The target is a UspA domain-containing protein from Nitrososphaerota.

Target sequence: MLAVEQEKGLKTASSRKILVYVDGNGKDVKALEAAAKMAIEEGAELVVMTVLKKVNRVPYEFIKFVNSERFTDPPHYLYYQYLGRAVLEPYVEMLRTMGVPYELQIEFGDKKERIEAVAKTIKPYKVVMSVNGGIRRQFFGLPLFRAEEGLRLDCPITLIP

Starting minibinder: MNFSNLTYAEEAALASKVFKAILVNFGDDEELMEKLYERIKAGMKKDGYDLSQFTFEEQKRLQ

Predicted structure:
């Protein structure tokens, strides 16, 4: 019988952290893979982060039943929990196959604000994200950056093409 | 927390909420939306919320 720490024994939860941001649309798999390889090579734990938009409008039919004795779960908990899991499911499977120590950070709200706030809390030494998360536009032959690419962090940002 | 004793109307409302959450976040990629909808329904079914009768196409039409 293998010990409870079989997977934990292959990694340490107290090691340095790489934060990787994914949009969850499948177009940033290369960024996740690169971050996972960095975590393995550098002995770090990976924090996989995504930011979901809040659902501010509740369908009228749902409001009618929200106080039903038979509908007991908090409405935001149901869709945030299941949506976040569904979005990250293929990414988690890849990380498990690679054997990368990881944790998930599912946030909701404004992408820039949440990334900066999480980084202040977990203090990663490196942030990884896809260039596909930012739209570069040329102006006199120079690329223009979206606000997300102008993040203000206390650590380097690595963009994966 | 109990496994599902939801009425049909409560299940329909939950399915509508799930679809709306997907739409708000991924409304530009219908193929991804459908994959996510099916994954969420599968996860919910494991927890006792059986939404199998509420298809992606019907939810899309209701929007």

All structures and changes in binding described here were predicted by computation, and none was confirmed by measurement.

The first design combined L14Y in the binder's first helix with G43M in its second, and the predicted effect on binding, judged against the starting design, was a reduction. L14 had grazed the target's F62 and L78, whereas tyrosine settled against F62 alone. M43 stretched across the target's Y82, R85, A86 and E89, where glycine had only brushed Y82. The added contact brought no benefit, perhaps because methionine crowded a close approach between helices. The starting design remained the current lead.

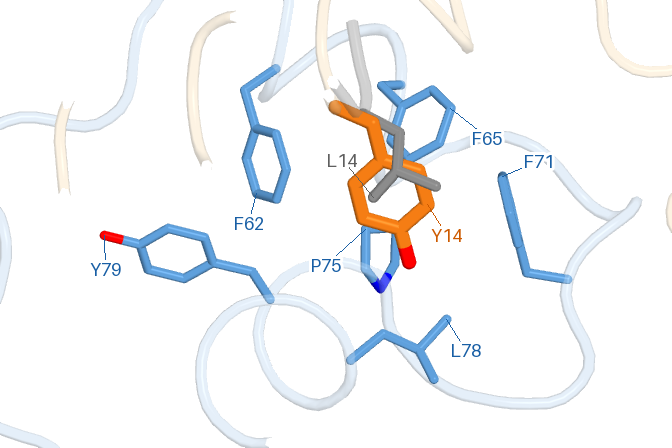
L14Y near the target's F62, F65 and L78, with the old side chain gray, the new one orange and target residues blue. The close-ups each come from a single predicted structure, whose polar contacts are dashed; the text follows the consensus of the predictions, so the two can differ.

Predicted affinity for the K17G and K20H variant, both swaps in the first helix, went up. K17 had lain against the target's F62 and Y79, while glycine only skimmed P59 and Y79. H20 lightly touched the target's V55 and R57, where lysine had made no lasting contact. Elsewhere, binder N25 reached target L83, and binder Y49 reached target F71. Removing a long, charged side chain from an aromatic patch may have let the helix settle, though neither swap was tested alone. This design became the current lead.

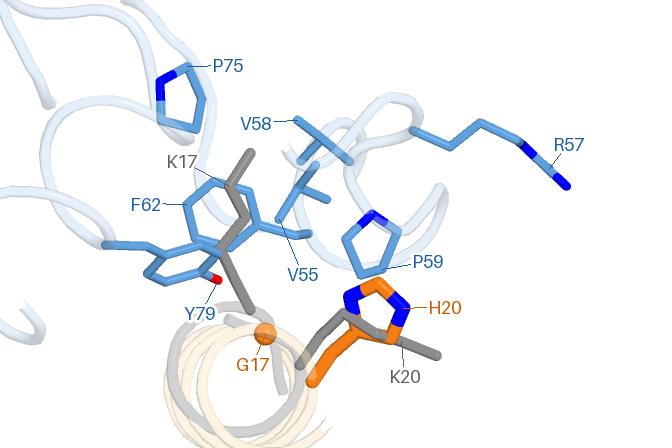
K17G and K20H near the target's V55, R57, P59, F62 and Y79.

Bearing S16R in the first helix and I40V and M44L in the second, the binder was predicted to bind more strongly. Position 16 stayed clear of the target. V40 kept isoleucine's contacts with target Y82 and L83 but gave up A86, and L44 rested on Y82 as methionine had. The binder's I22 and L36 now met target L83, while its N25 let go. Slightly more compact side chains may have allowed a closer hydrophobic fit around L83. All three swaps were carried into the current lead.

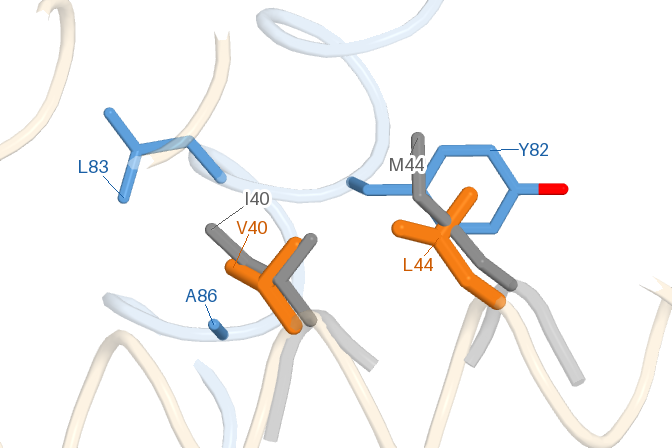
I40V and M44L beside the target's Y82, L83 and A86.

Relative to the current lead, a design with the loop swaps Y49F and T55S was predicted to bind about the same. Removing the hydroxyl at position 49 traded a faint contact with target Y82 for a faint one with F71, and position 55 engaged the target in neither form. Binder E10 no longer leaned on target R70, at no apparent cost. Neither swap was kept.

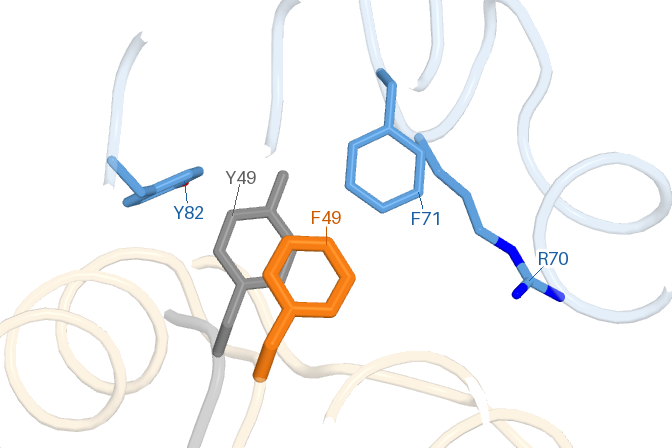
Y49F near the target's R70, F71 and Y82.

In silico, Y37W with G43S, both in the second helix, left affinity essentially unaltered. Neither aromatic residue at position 37 made steady contact with the target. Serine rested against target Y82, which glycine had only brushed, suggesting room for a small side chain but little reward for adding one. The current lead stayed.

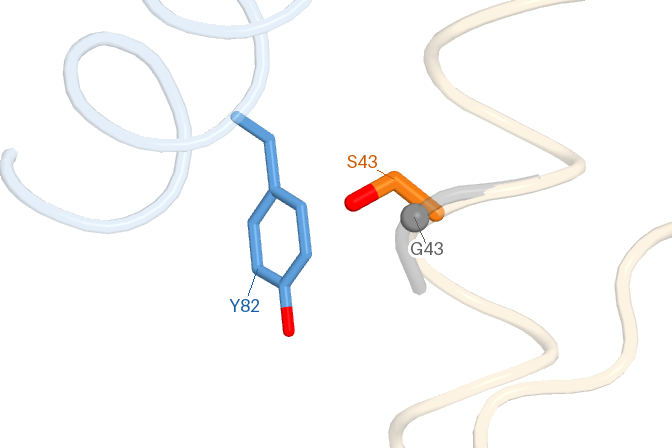
G43S beside the target's Y82.

The predicted effect of A13I in the first helix and R39V in the second was a large reduction in binding. I13 added target F62 and F65 to alanine's contact with E61. R39 had formed a salt bridge with target E89, donated a hydrogen bond to the backbone of A86, and lain along A86, E89 and P90. Valine, short and nonpolar, kept only a contact with A86, and binder L32 also parted from target N25. Losing arginine's polar bonds was the likelier cause, although I13 may have contributed. Both swaps were dropped.

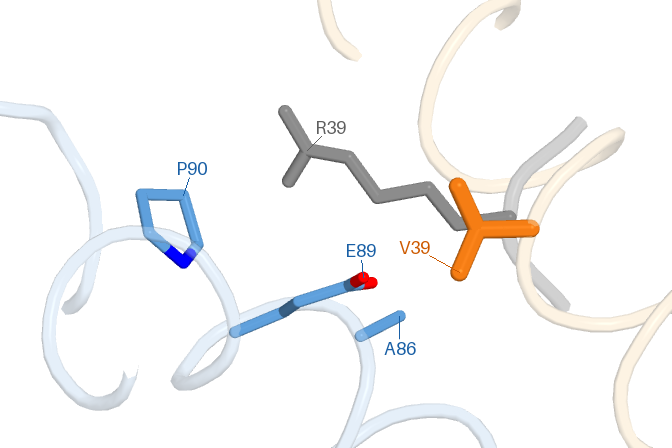
R39V facing the target's A86, E89 and P90.

Predicted affinity for the T7S, Y37W and Y49F variant stayed about the same. Position 7, in the binder's opening loop, and position 37 were out of contact before and after, and F49 lost tyrosine's slight touch on target Y82. Conservative swaps at the margins seemed to matter little, and the current lead was retained.

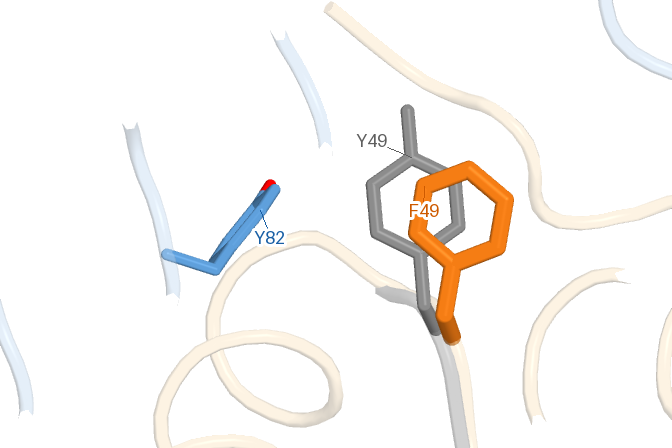
Y49F near the target's Y82.

With N5D in the opening loop and I22A in the first helix, the binder was predicted to bind far less strongly. The backbone hydrogen bond from binder N5 to target R70 gave way to an aspartate salt bridge with the same arginine. Alanine was too short to reach target L83 as I22 had. An exposed salt bridge may be poor compensation for hydrophobic contact, but these changes did not clearly explain so large a drop. The design was set aside.

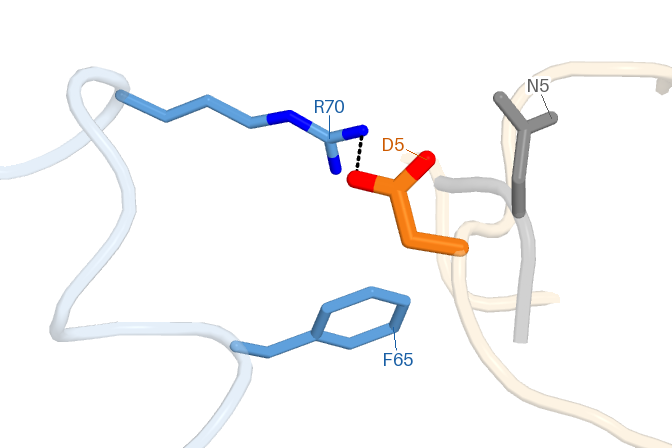
N5D near the target's F65 and R70, with the old binder laid onto the new pose.

Against the current lead, M1L at the binder's N-terminus with L36Y in the second helix was expected to bind worse. M1 had rested on target E69 and R70, whereas leucine merely grazed F71. Y36 kept leucine's contacts with target L83, A86 and V87 and reached G24, hydrogen bonding to its backbone. Binder F26 gained target L83, but binder R39 no longer lay against target E89. The larger ring may have disturbed that neighbouring arginine, or the lost terminal contacts may have mattered. Neither swap was adopted.

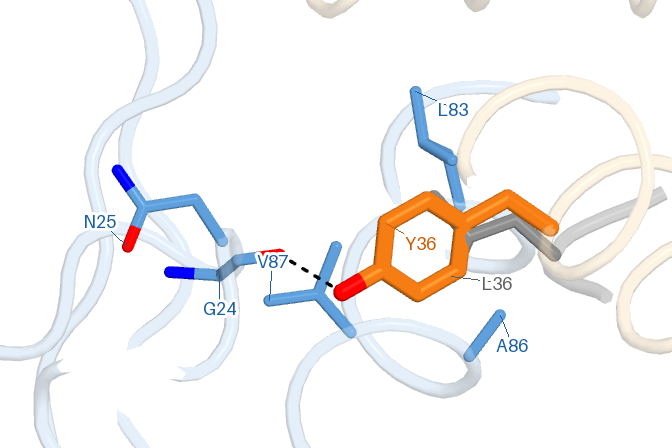
L36Y among the target's G24, N25, L83, A86 and V87.

In silico, the combination of N5K, E10N and D47R lowered affinity sharply. Binder N5 and E10, the latter in the first helix, had both engaged target R70, with E10 forming a salt bridge and also touching F65. Neither replacement held any steady contact. At the end of the second helix, R47 lay against target F71 and Y82 but lacked aspartate's hydrogen bond to Y82. Binder L36 also lost target L83. Any of these losses could have contributed, as could extra positive charge near R70. The current lead was unchanged.

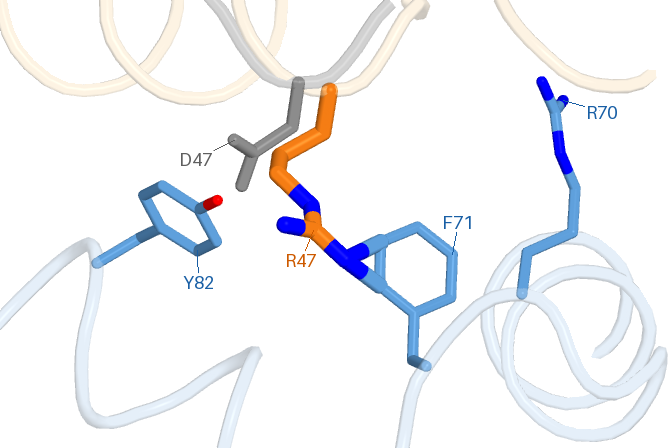
D47R near the target's R70, F71 and Y82, with the old binder laid onto the new pose.

The computed effect of F26Y, at the end of the first helix, together with Y49N was roughly neutral. Y26 kept phenylalanine's contact with target V87, lost L52, and hydrogen bonded to the backbone of D23, plausibly an even trade. N49 made no lasting contact, again suggesting that the tyrosine there contributed little. The swaps were not carried forward.

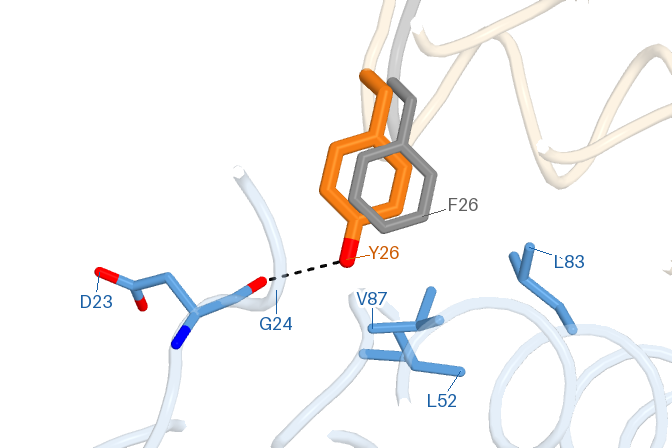
F26Y near the target's D23, L52 and V87.

For L14F with A21V, both in the first helix, predicted affinity held about level. In the current lead, L14 nestled against target F62, F65 and L78, and phenylalanine kept F62 and F65. V21 extended alanine's contact with target Y79 to V55, Y80 and L83. A modest gain at one site may have offset a loss at the other, or both may simply have been tolerated. The current lead stood.

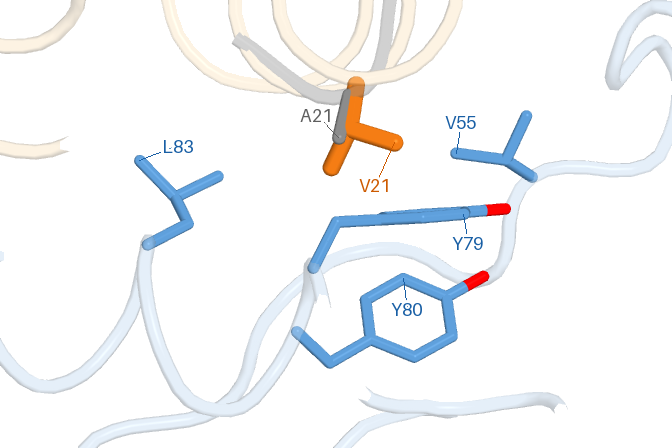
A21V among the target's V55, Y79, Y80 and L83.

Carrying A21Y and D47E, the binder was expected to bind much more weakly. Y21 spread beyond target Y79 to V55, V58, H76 and Y80, and hydrogen bonded to H76. E47 still touched target Y82 but lost the hydrogen bond to it. Glutamate preserves aspartate's charge, so side-chain length may be what matters here, although the bulky tyrosine could also have strained the fit. Both swaps were discarded.

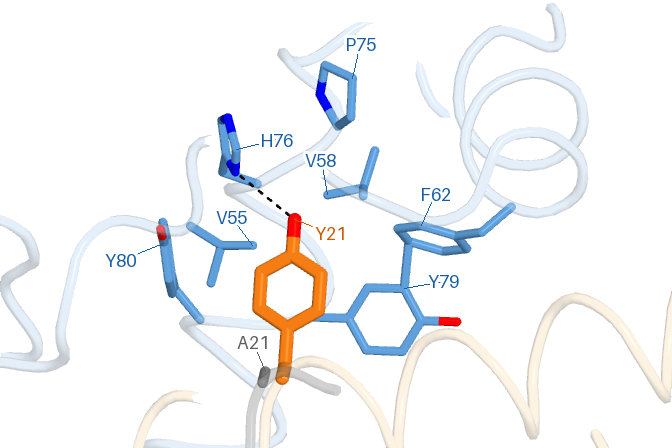
A21Y among the target's V55, V58, H76, Y79 and Y80.

Compared with the current lead, the E10W, R39T and G43L design was predicted to bind worse. W10 touched target F65 and S68 but gave up the salt bridge to R70. T39 stayed against target A86 and E89 without arginine's polar bonds, and L43 spread over Y82, R85 and A86. Smaller shifts followed, including a new hydrogen bond from binder H20 to target Y79 and the loss of the one from binder N5 to target R70. The added nonpolar surface apparently could not replace the charge pairing, and the design was not kept.

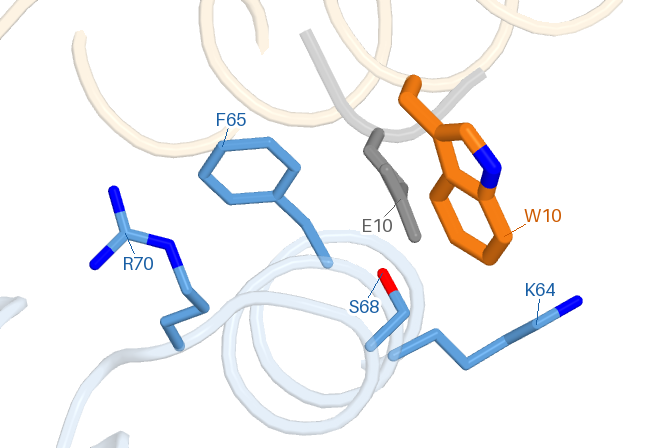
E10W near the target's K64, F65, S68 and R70.

In silico, L6D in the opening loop with V40A made little difference to affinity. D6 abandoned leucine's contact with target F65, and A40 only grazed Y82 and A86, where valine had sat against Y82 and L83. New contacts may have compensated: binder A9 met target F65, binder L14 met target V66, and binder H20 hydrogen bonded to target Y79. The N5 hydrogen bond and the I22 contact with target L83 both disappeared, so neither seemed indispensable. The current lead remained in place.

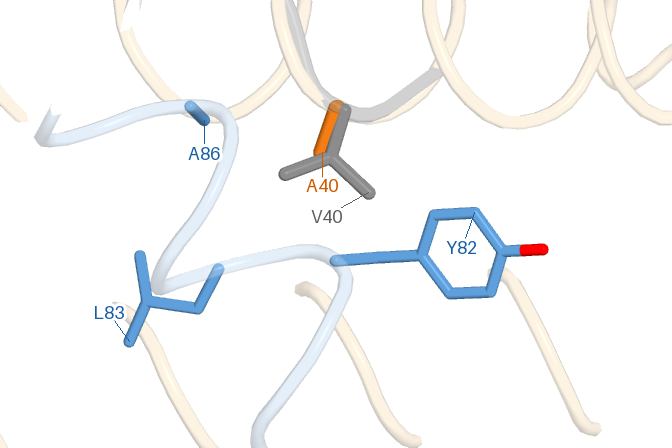
V40A beside the target's Y82, L83 and A86.

The modelled effect of L44M with D47R was a large reduction in binding. M44 restored the starting residue and touched target Y82 just as leucine had. R47 also touched Y82, again without aspartate's hydrogen bond. Binder G17 gained a backbone hydrogen bond to target Y79, while binder E10 and L36 loosened from target R70 and L83 respectively. Every replacement of D47 had lost its bond to Y82 and accompanied a steep predicted drop, which implicated that bond without isolating it. The swaps were rejected.

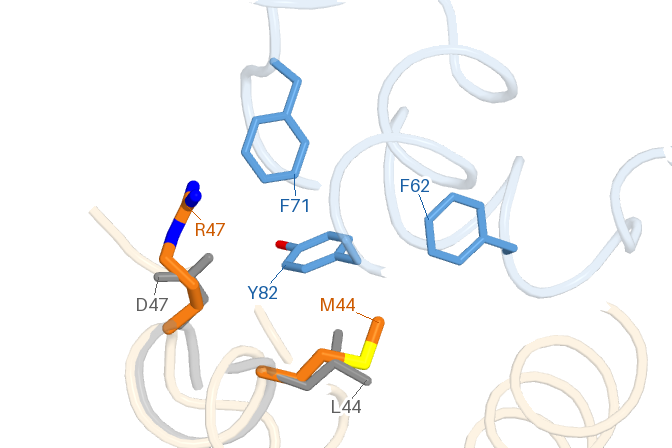
D47R and L44M near the target's F62, F71 and Y82, with the old binder laid onto the new pose.

Predicted affinity for the A13E and R39W variant fell steeply. E13 touched target P59 and E61, placing like charges together where alanine had been neutral. W39 covered target A86, E89 and P90 as arginine had, but formed neither the salt bridge nor the backbone hydrogen bond. Together with the valine and threonine results, this suggested that covering the patch was not enough without arginine's polar head. The current lead was kept.

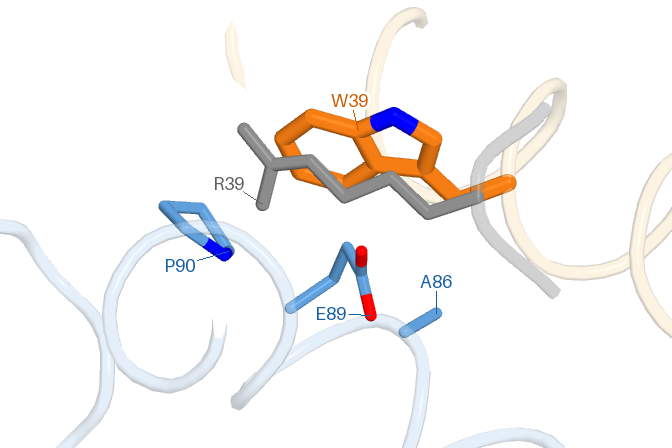
R39W facing the target's A86, E89 and P90.

With F26W and G43Y, the binder was predicted to bind far less strongly. W26 kept phenylalanine's contacts with target L52 and V87. Y43, replacing a glycine that hardly met the target, lay across Y82, R85 and A86 and hydrogen bonded to E89. The whole binder shifted, with its N5 and E10 leaving target R70 and E10 pairing with target K64 instead. As with methionine and leucine, bulk at position 43 may have wedged the helices apart, though the tryptophan could share the blame. Neither swap was retained.

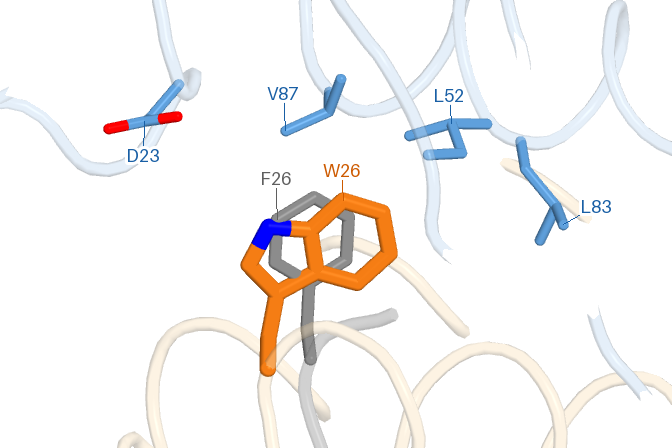
F26W near the target's D23, L52, L83 and V87.

The best design overall was therefore the third, carrying S16R, K17G, K20H, I40V and M44L. It was predicted to bind far better than the starting design, with a confidently modelled interface.

Final sequence: MNFSNLTYAEEAALARGVFHAILVNFGDDEELMEKLYERVKAGLKKDGYDLSQFTFEEQKRLQ

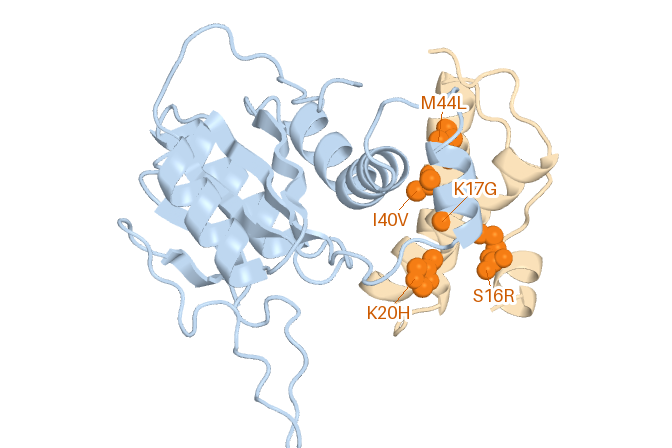
The whole final complex, with the target pale blue, the binder pale orange and side chains that differ from the start as orange spheres.

For this target, the predictions favor a compact hydrophobic face flanked by well-placed polar bonds. Binder I22, L36, V40 and L44 covered the target helix bearing Y82, L83, A86 and V87, with phenylalanine or tyrosine at binder position 26 alongside. Binder L14 met the target's F62 and F65, and a small residue at 21 suited target Y79. The polar residues most worth keeping appear to be binder R39, bonded to target E89 and the A86 backbone, and binder D47, bonded to target Y82. Binder N5 and E10 near target R70 are also worth preserving, on less certain evidence.

The predictions also favor glycine at binder position 17 with histidine at 20, and glycine or serine at 43, while 7, 37, 49 and 55 tolerated the swaps tried. They argue against replacing R39 or D47, and against added bulk at 43 or, more tentatively, at 13 and 36 or a large aromatic ring at 21. Because swaps always came in groups, these preferences are inferences, but extra contact alone repeatedly failed to improve predicted binding.